Tuning an antibody Fv against an Actinomycetes carrier domain-containing protein

The starting design is an antibody Fv that sits across helices and loops of a carrier domain-containing protein from Actinomycetes.

Target sequence: MDRTIHAQVLDIVREALRLDDFDPAWDFFDLGADSLTVVRIVELVRDRCGADVWITDAFDAPDVDAFAELAATRGPAADGNSAPAPVDAP

Starting Fv: VH: QVQLQESGPGLVAPSQSLSITCTVSGFSLTSHRVNWVRQPPGKGLEWLGMITAGGRASYNSALKSRLSISKDNSKSQVFLKMNSLHTDDTARYYCARDQSMSLAYWGQGTTLTVSS VL: DIVLTQSPASLSASVGETVTITCRASGNLDFMVAWYQQKQGKSPQLLVYSASILADGVPSRFSGSGSGTQYSLKINSLQPEDFGSYYCQHAEGYIATFGGGTKLEIK

Predicted starting complex, target first:
Amino acid sequence: MDRTIHAQVLDIVREALRLDDFDPAWDFFDLGADSLTVVRIVELVRDRCGADVWITDAFDAPDVDAFAELAATRGPAADGNSAPAPVDAP
Amino acid sequence: QVQLQESGPGLVAPSQSLSITCTVSGFSLTSHRVNWVRQPPGKGLEWLGMITAGGRASYNSALKSRLSISKDNSKSQVFLKMNSLHTDDTARYYCARDQSMSLAYWGQGTTLTVSS
Amino acid sequence: DIVLTQSPASLSASVGETVTITCRASGNLDFMVAWYQQKQGKSPQLLVYSASILADGVPSRFSGSGSGTQYSLKINSLQPEDFGSYYCQHAEGYIATFGGGTKLEIK
């Protein structure tokens, strides 16, 4: 369990959407996000968590939990040697 | 492989309602968004709306009062309904899968003619 | 609502020429632009997404560029199979819109 990055992403989403609480099984737009807010969320996740995620990852995620799990798998290595790996089209 | 196929009534009288079905395969409707786009004869593409993996629909603001998009995940079907048809609604109707804010996979389209 | 204006509306060119199609927006698109090719009687096909990324299988003679309110599709060394219609598209959240289209005819 990468509680640190996953939990940080959920906190960023809560803050950006101004929610007291939310169900991570809902997608961003079901929670009332617009595209600009999703872009801000991705920027904050990259800046605060060091996760190599892109705005297309957030738009393509089926729900917030899936995006948070993706970010947790793309967090920084222990010494910050992560190379960006863009999400490829299939 | 990803495929989408539209089916509809072909010919409908003005003032009646349209129902078109998009049947998908090669992906799950619980994981991907599906868009509806139409094209009147000899004219350009017009986005109609979309439905999310979670079932929320959004619509072209100019048409919103007449449109309804829904789906049945277990049947792999997306439905477009349009009320109060006009002859201007004559067009080819497409469904397409959204990916990365773009439409990479399209159905072949189905033609609707609205005529007396 | 964002309005997209494509230019030119139609264009005639010879094989081997380089052509450019422009999509101008009423507001900042932040690179959320796609380009589609549609041949007569066929469904649209994605050429470019995210303003400049080629879709799989698209020849490298196609390229997209731009920023802010103006984006372009360039076709280098035009081939006979490139004639047809071209559309730009912007998507923001769950809302999308298309440009009016450009018809490319081969001389």

Every structure and outcome here is a computed prediction, untested by experiment. Numbering runs sequentially along each chain, not by an antibody scheme.

Heavy-chain R33 forms a salt bridge with target D60 and hydrogen-bonds to the backbone of target F59. Heavy-chain S100 also bonds to D60, with heavy-chain D98 nearby. Heavy-chain M101 and light-chain M32 rest on F59, light-chain Y94 on target F29, heavy-chain R56 on target D30, and heavy-chain Q99 on target P90. Each mutant is compared with the baseline, the best design up to that point.

The first mutant combines heavy-chain R56L and S100L. The arginine lies against target D30, while the serine touches target T56 and bonds to D60. The pair is expected to reduce affinity, and the model cannot place the mutant reliably. Leucine side chains offer aspartates neither charge nor hydrogen bonds, a plausible cost at either site.

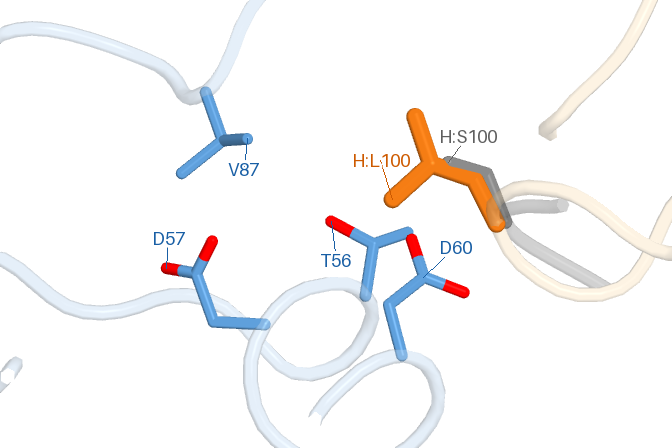
Heavy-chain S100L overlaid on the baseline pose near target T56, D57 and D60, with the old side chain gray, the new one orange and target residues blue. The close-ups each come from a single predicted structure, whose polar contacts are dashed; the description keeps to bonds found in a majority of the models.

Next come heavy-chain T52N and light-chain I53E, neither starting from a consistent target contact. This mutant is predicted to bind much more tightly and becomes the baseline. N52 hydrogen-bonds to target D27 and D30, while E53 stays unengaged. Elsewhere, heavy-chain R56 reaches target W26, light-chain D30 bonds to target S35, and light-chain F31 meets target V39. An amide donating to acids is an appealing explanation, though this mutant cannot separate the swaps.

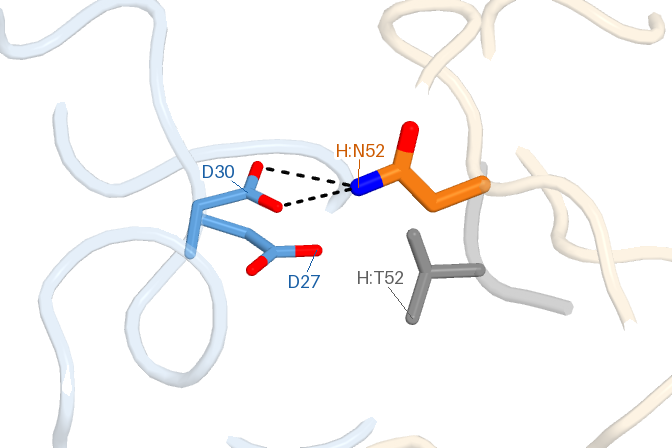
Heavy-chain T52N with target D27 and D30.

Heavy-chain R56D is paired with light-chain Y94A. R56 now lies on target W26 and salt-bridges to target D30; Y94 bonds to target D27 and touches F29 and D30. Predicted binding is far weaker, with no dependable pose. Facing an acid with another acid and removing a contacting ring could both contribute.

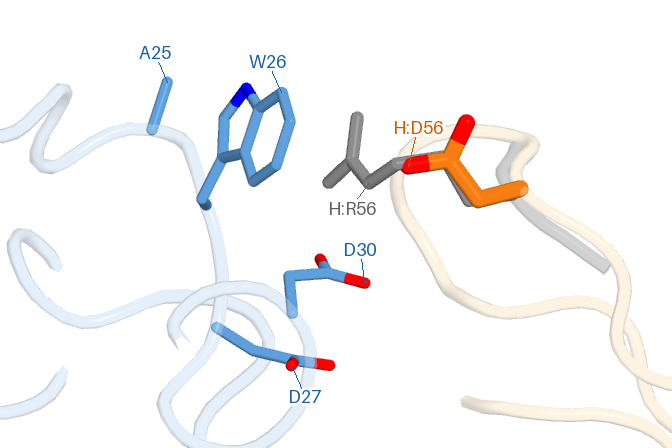
Heavy-chain R56D overlaid on the baseline pose near target W26, D27 and D30.

Light-chain Y94H changes only that tyrosine, the partner of target D27, F29 and D30. The swap is expected to enhance affinity and is carried forward. Histidine keeps the D27 bond and still sits against F29 and D30. A smaller polar ring may suit this partly acidic site, but the similar contacts leave the gain largely unexplained.

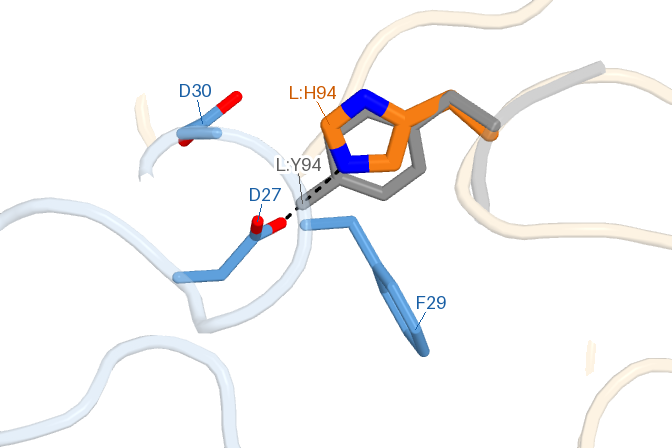
Light-chain Y94H with target D27, F29 and D30, the old binder overlaid on the new pose.

Light-chain H94F then replaces the histidine that bonds to target D27 and touches F29 and D30. A large drop in affinity is predicted. Phenylalanine retains only F29, and the light-chain D30 and F31 contacts with target S35 and V39 disappear. Since tyrosine and histidine both bond to D27, the position seems to need a ring with a polar group.

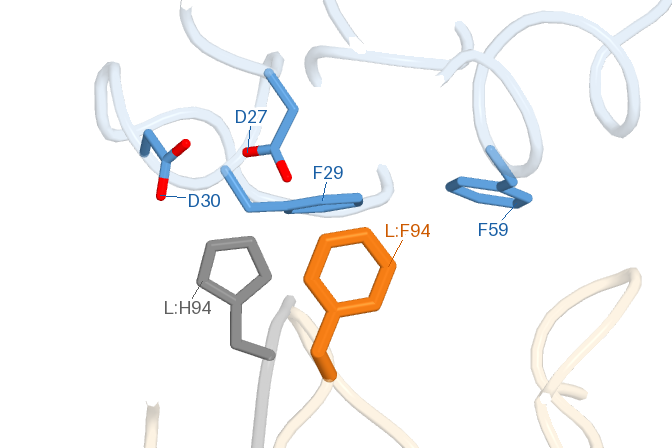
Light-chain H94F with target D27, F29, D30 and F59.

Heavy-chain N52T restores the original threonine in place of the asparagine bonded to target D27 and D30. The mutant is predicted to bind more weakly. Threonine only grazes those acids, although light-chain H94 picks up a bond to target D30. This isolates a benefit from N52, probably because its amide reaches farther than threonine's hydroxyl.

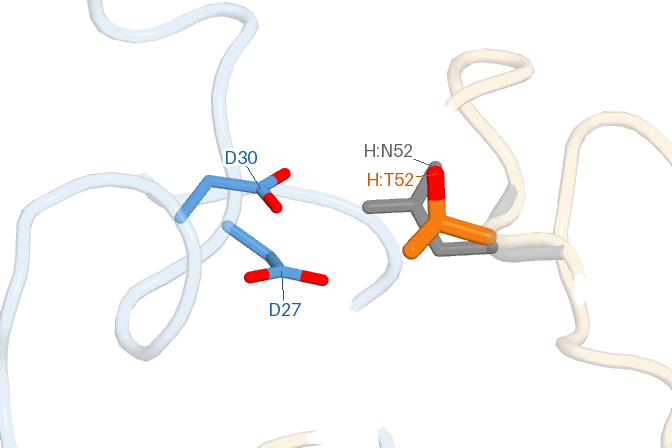
Heavy-chain N52T with target D27 and D30.

In heavy-chain T30F plus M101I, the threonine being replaced brushes target P62, and the methionine spans target F29 and F59. Together they are expected to reduce affinity. F30 still only brushes P62, and I101 keeps F59 but loses F29. Light-chain contacts rearrange around target S35, and the one with V39 goes. Branched isoleucine may lack methionine's reach, though T30F could also matter.

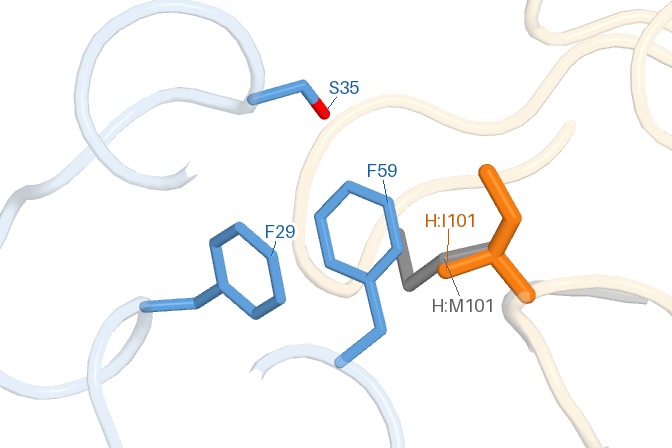
Heavy-chain M101I with target F29, S35 and F59.

Another mutant carries heavy-chain S100E with light-chain D30Q and E92K. S100 bonds to target D60, light-chain D30 bonds to target S35 and touches L36, and E92 lies against target D34 while bonding to the S35 backbone. The prediction is much weaker binding, without a trustworthy pose. Glutamate may repel D60, and the light-chain swaps may disturb the bonds to S35.

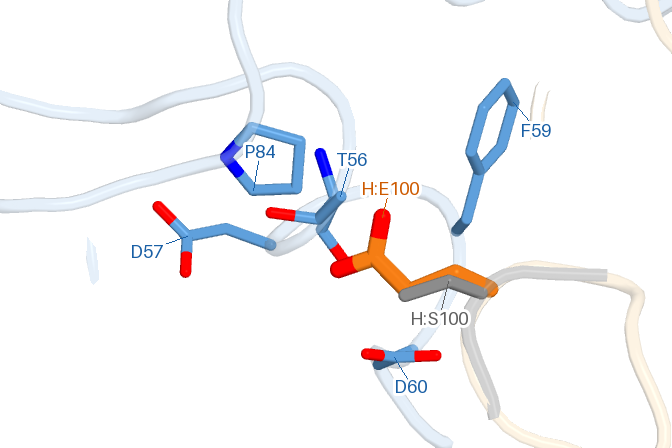
Heavy-chain S100E overlaid on the baseline pose near target T56, D57, F59 and D60.

Light-chain F31P, Y49S and E92P go in together. F31 covers target L36, V39, I55 and F59, framework residue Y49 has no regular partner, and E92 contacts target D34 and S35. Affinity is expected to fall sharply. P92 bonds to S35 through its backbone, but neither P31 nor S49 holds a contact. Uncovering the hydrophobic patch is a likely cost, and prolines may also reshape the loops.

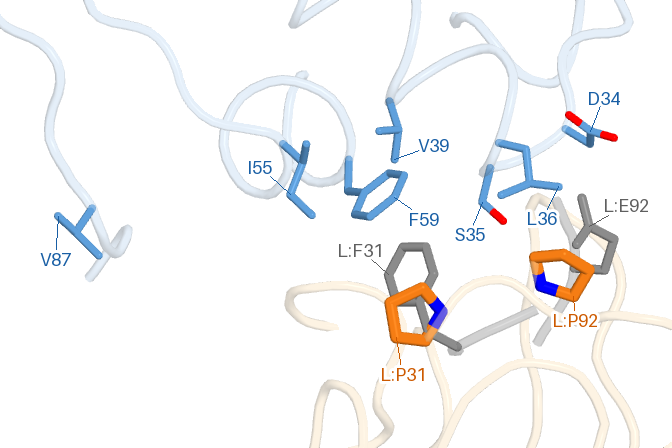
Light-chain F31P and E92P with target D34, S35, L36, V39, I55 and F59.

Heavy-chain A53M enlarges an alanine that rests on target P62. This single swap is predicted to weaken binding greatly. Methionine still touches P62, so the contacts do not explain the result; there may simply be little room here.

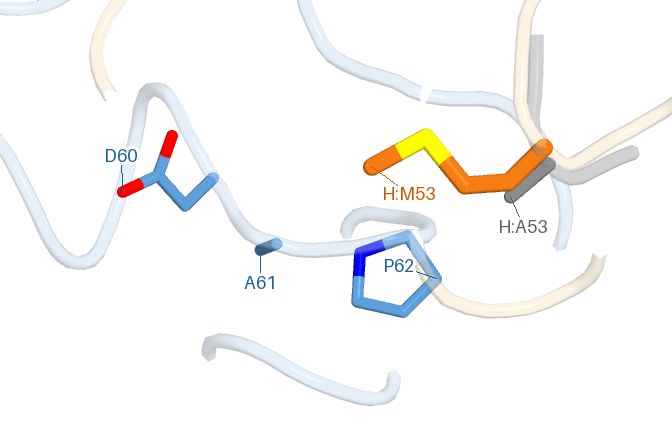
Heavy-chain A53M with target D60, A61 and P62.

The heavy-chain swaps S31A, A53V and S100D follow. S31 skims target D60 and P62, A53 sits on P62, and S100 bonds to D60. The combination is expected to reduce affinity severely, and its placement is uncertain. Extra bulk beside P62 and an acid beside D60 are both suspects.

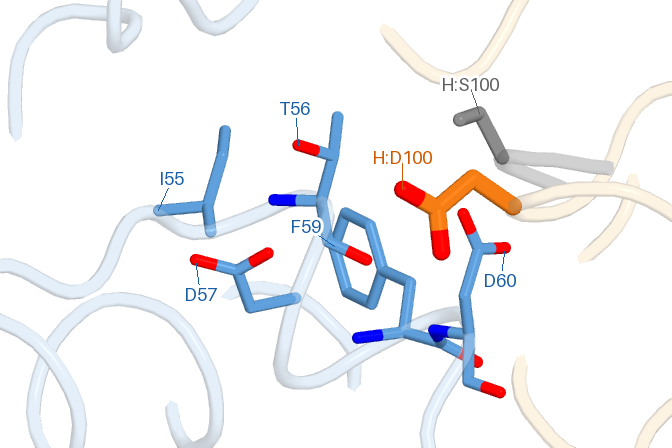
Heavy-chain S100D overlaid on the baseline pose near target T56, D57, F59 and D60.

Heavy-chain T30L is combined with light-chain Y49R and G93M. T30 lightly touches target P62, Y49 has no lasting contact, and G93 grazes target F29 and S35. This mutant is predicted to bind far more weakly. L30 and R49 add nothing new, while M93 presses against target F28, F29 and F59. The pose shifts, separating heavy-chain R56 from target W26 and heavy-chain M101 from F29. The added bulk may be displacing the Fv.

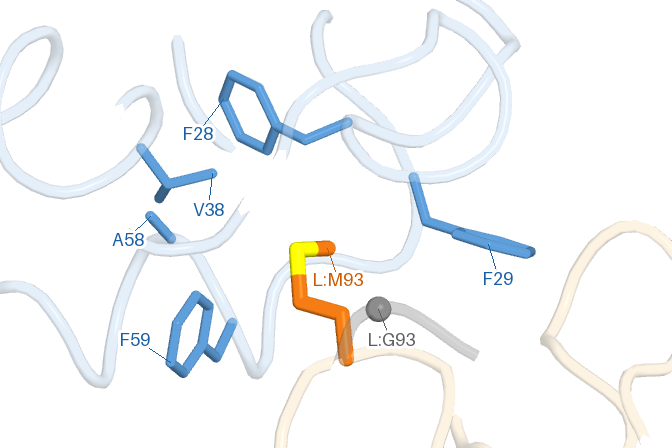
Light-chain G93M with target F28, F29, V38 and F59.

Heavy-chain S100D now appears alone, replacing the serine bonded to target D60. Modelled affinity drops steeply. The Fv adopts a different pose, with D100 touching target W54 and I55 and bonding to the backbone of I55 and T56. Repulsion from D60 is the likely cause, and would fit the earlier mutants with an acid here.

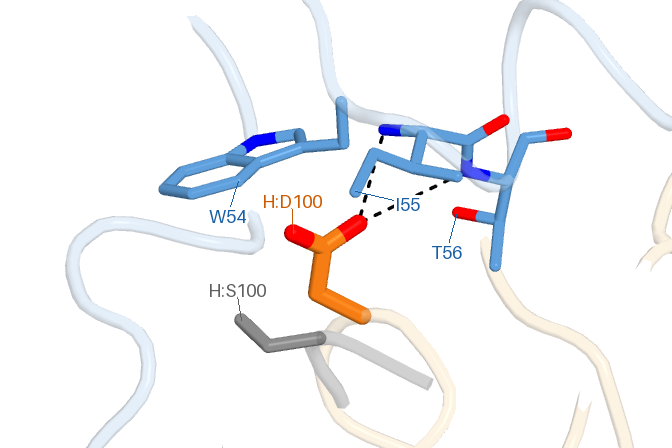
Heavy-chain S100D with target W54, I55 and T56, the old binder overlaid on the new pose.

Light-chain E53V changes a glutamate with no stable target contact. Predicted affinity is essentially unchanged, so the baseline keeps E53. Valine finds no partner either, suggesting that this position contributed little when it changed alongside heavy-chain T52N.

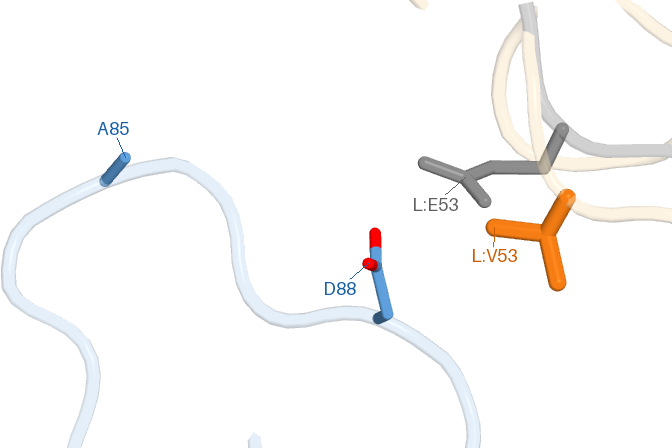
Light-chain E53V with target A85 and D88.

Heavy-chain N52S and S100R come with light-chain E92Y. N52 bonds to target D27 and D30, S100 to target D60, and E92 contacts target D34 and S35. The trio is expected to reduce affinity greatly, and no convincing pose emerges. Serine may be too short at 52, like threonine, while arginine and tyrosine could crowd their sites.

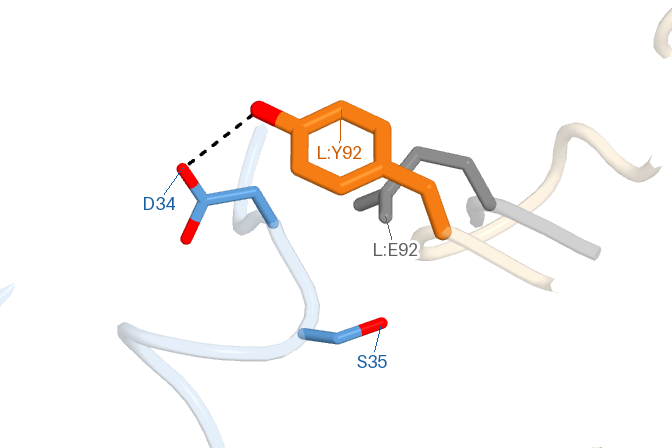
Light-chain E92Y with target D34 and S35.

Heavy-chain S31N and R33I replace a serine that skims target D60 and P62 and an arginine bonded to the target F59 backbone. Much weaker binding is predicted, with no reliable placement. Isoleucine cannot make that side-chain bond and removes positive charge facing an acidic surface, although S31N may share the responsibility.

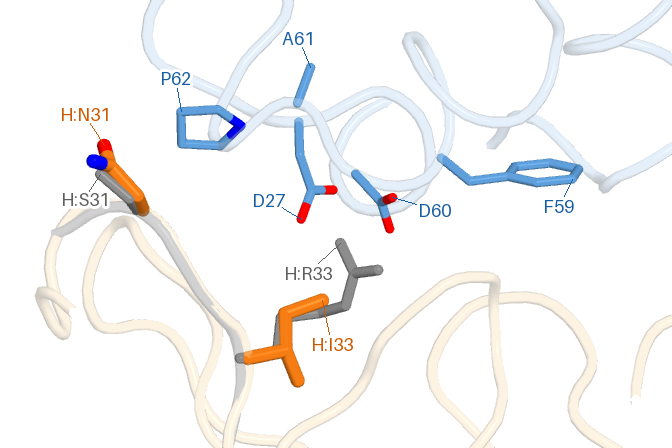
Heavy-chain R33I and S31N overlaid on the baseline pose near target F59, D60 and P62.

Heavy-chain D98E and S100H are joined by light-chain M32L. D98 sits close to the like-charged target D60, S100 bonds to D60, and M32 rests on target F59. The mutant is predicted to bind more tightly and becomes the baseline. E98 has no persistent contact, H100 keeps the D60 bonds while touching target T56, and L32 meets target S35 as well as F59. Light-chain H94 gains a bond to target D30, while light-chain E92 loses its S35 backbone bond. Less repulsion and better packing may both help, but no swap is isolated.

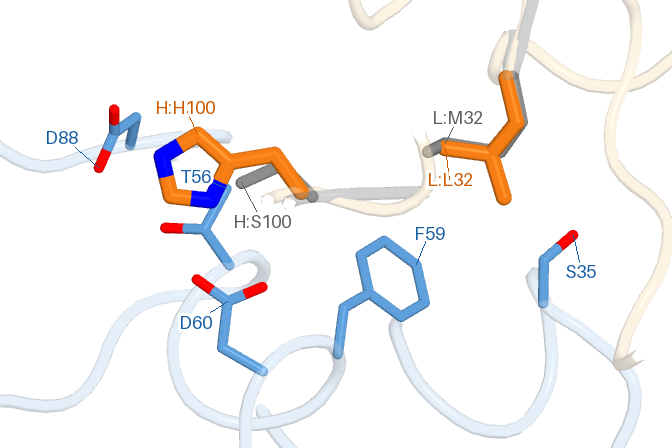
Heavy-chain S100H and light-chain M32L with target S35, T56, F59 and D60.

That mutant is the best overall, carrying heavy-chain T52N, D98E and S100H and light-chain M32L, I53E and Y94H. It is predicted to bind far more tightly than the start, with a confidently modelled interface that also includes a bond from light-chain Y49 to target D88.

Final Fv: VH: QVQLQESGPGLVAPSQSLSITCTVSGFSLTSHRVNWVRQPPGKGLEWLGMINAGGRASYNSALKSRLSISKDNSKSQVFLKMNSLHTDDTARYYCAREQHMSLAYWGQGTTLTVSS VL: DIVLTQSPASLSASVGETVTITCRASGNLDFLVAWYQQKQGKSPQLLVYSASELADGVPSRFSGSGSGTQYSLKINSLQPEDFGSYYCQHAEGHIATFGGGTKLEIK

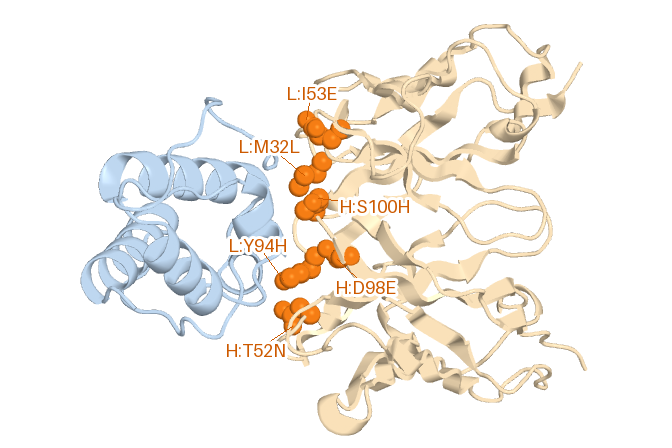
The final complex, with the target pale blue, the binder pale orange and side chains changed from the start as orange spheres.

The predictions favor hydrogen-bond donors facing this target's acids and hydrophobic side chains covering its phenylalanines. Around target D27 and D30, the best-supported choices are asparagine at heavy-chain 52 and histidine at light-chain 94, with heavy-chain R56 supplying a salt bridge. Target D60 suits a compact donor such as serine or histidine at heavy-chain 100, while heavy-chain R33 holds the neighboring backbone. Heavy-chain M101 and light-chain F31 and L32 cover the patch formed by target F29, V39 and F59, and light-chain D30 bonds to S35 beside it, though these were changed only in combinations.

The predictions argue against an acid at heavy-chain 100, a purely nonpolar ring at light-chain 94, and bulk at heavy-chain 53 or, less certainly, light-chain 93. Light-chain 53 appears tolerant, and added contacts that come with a displaced pose are not favored.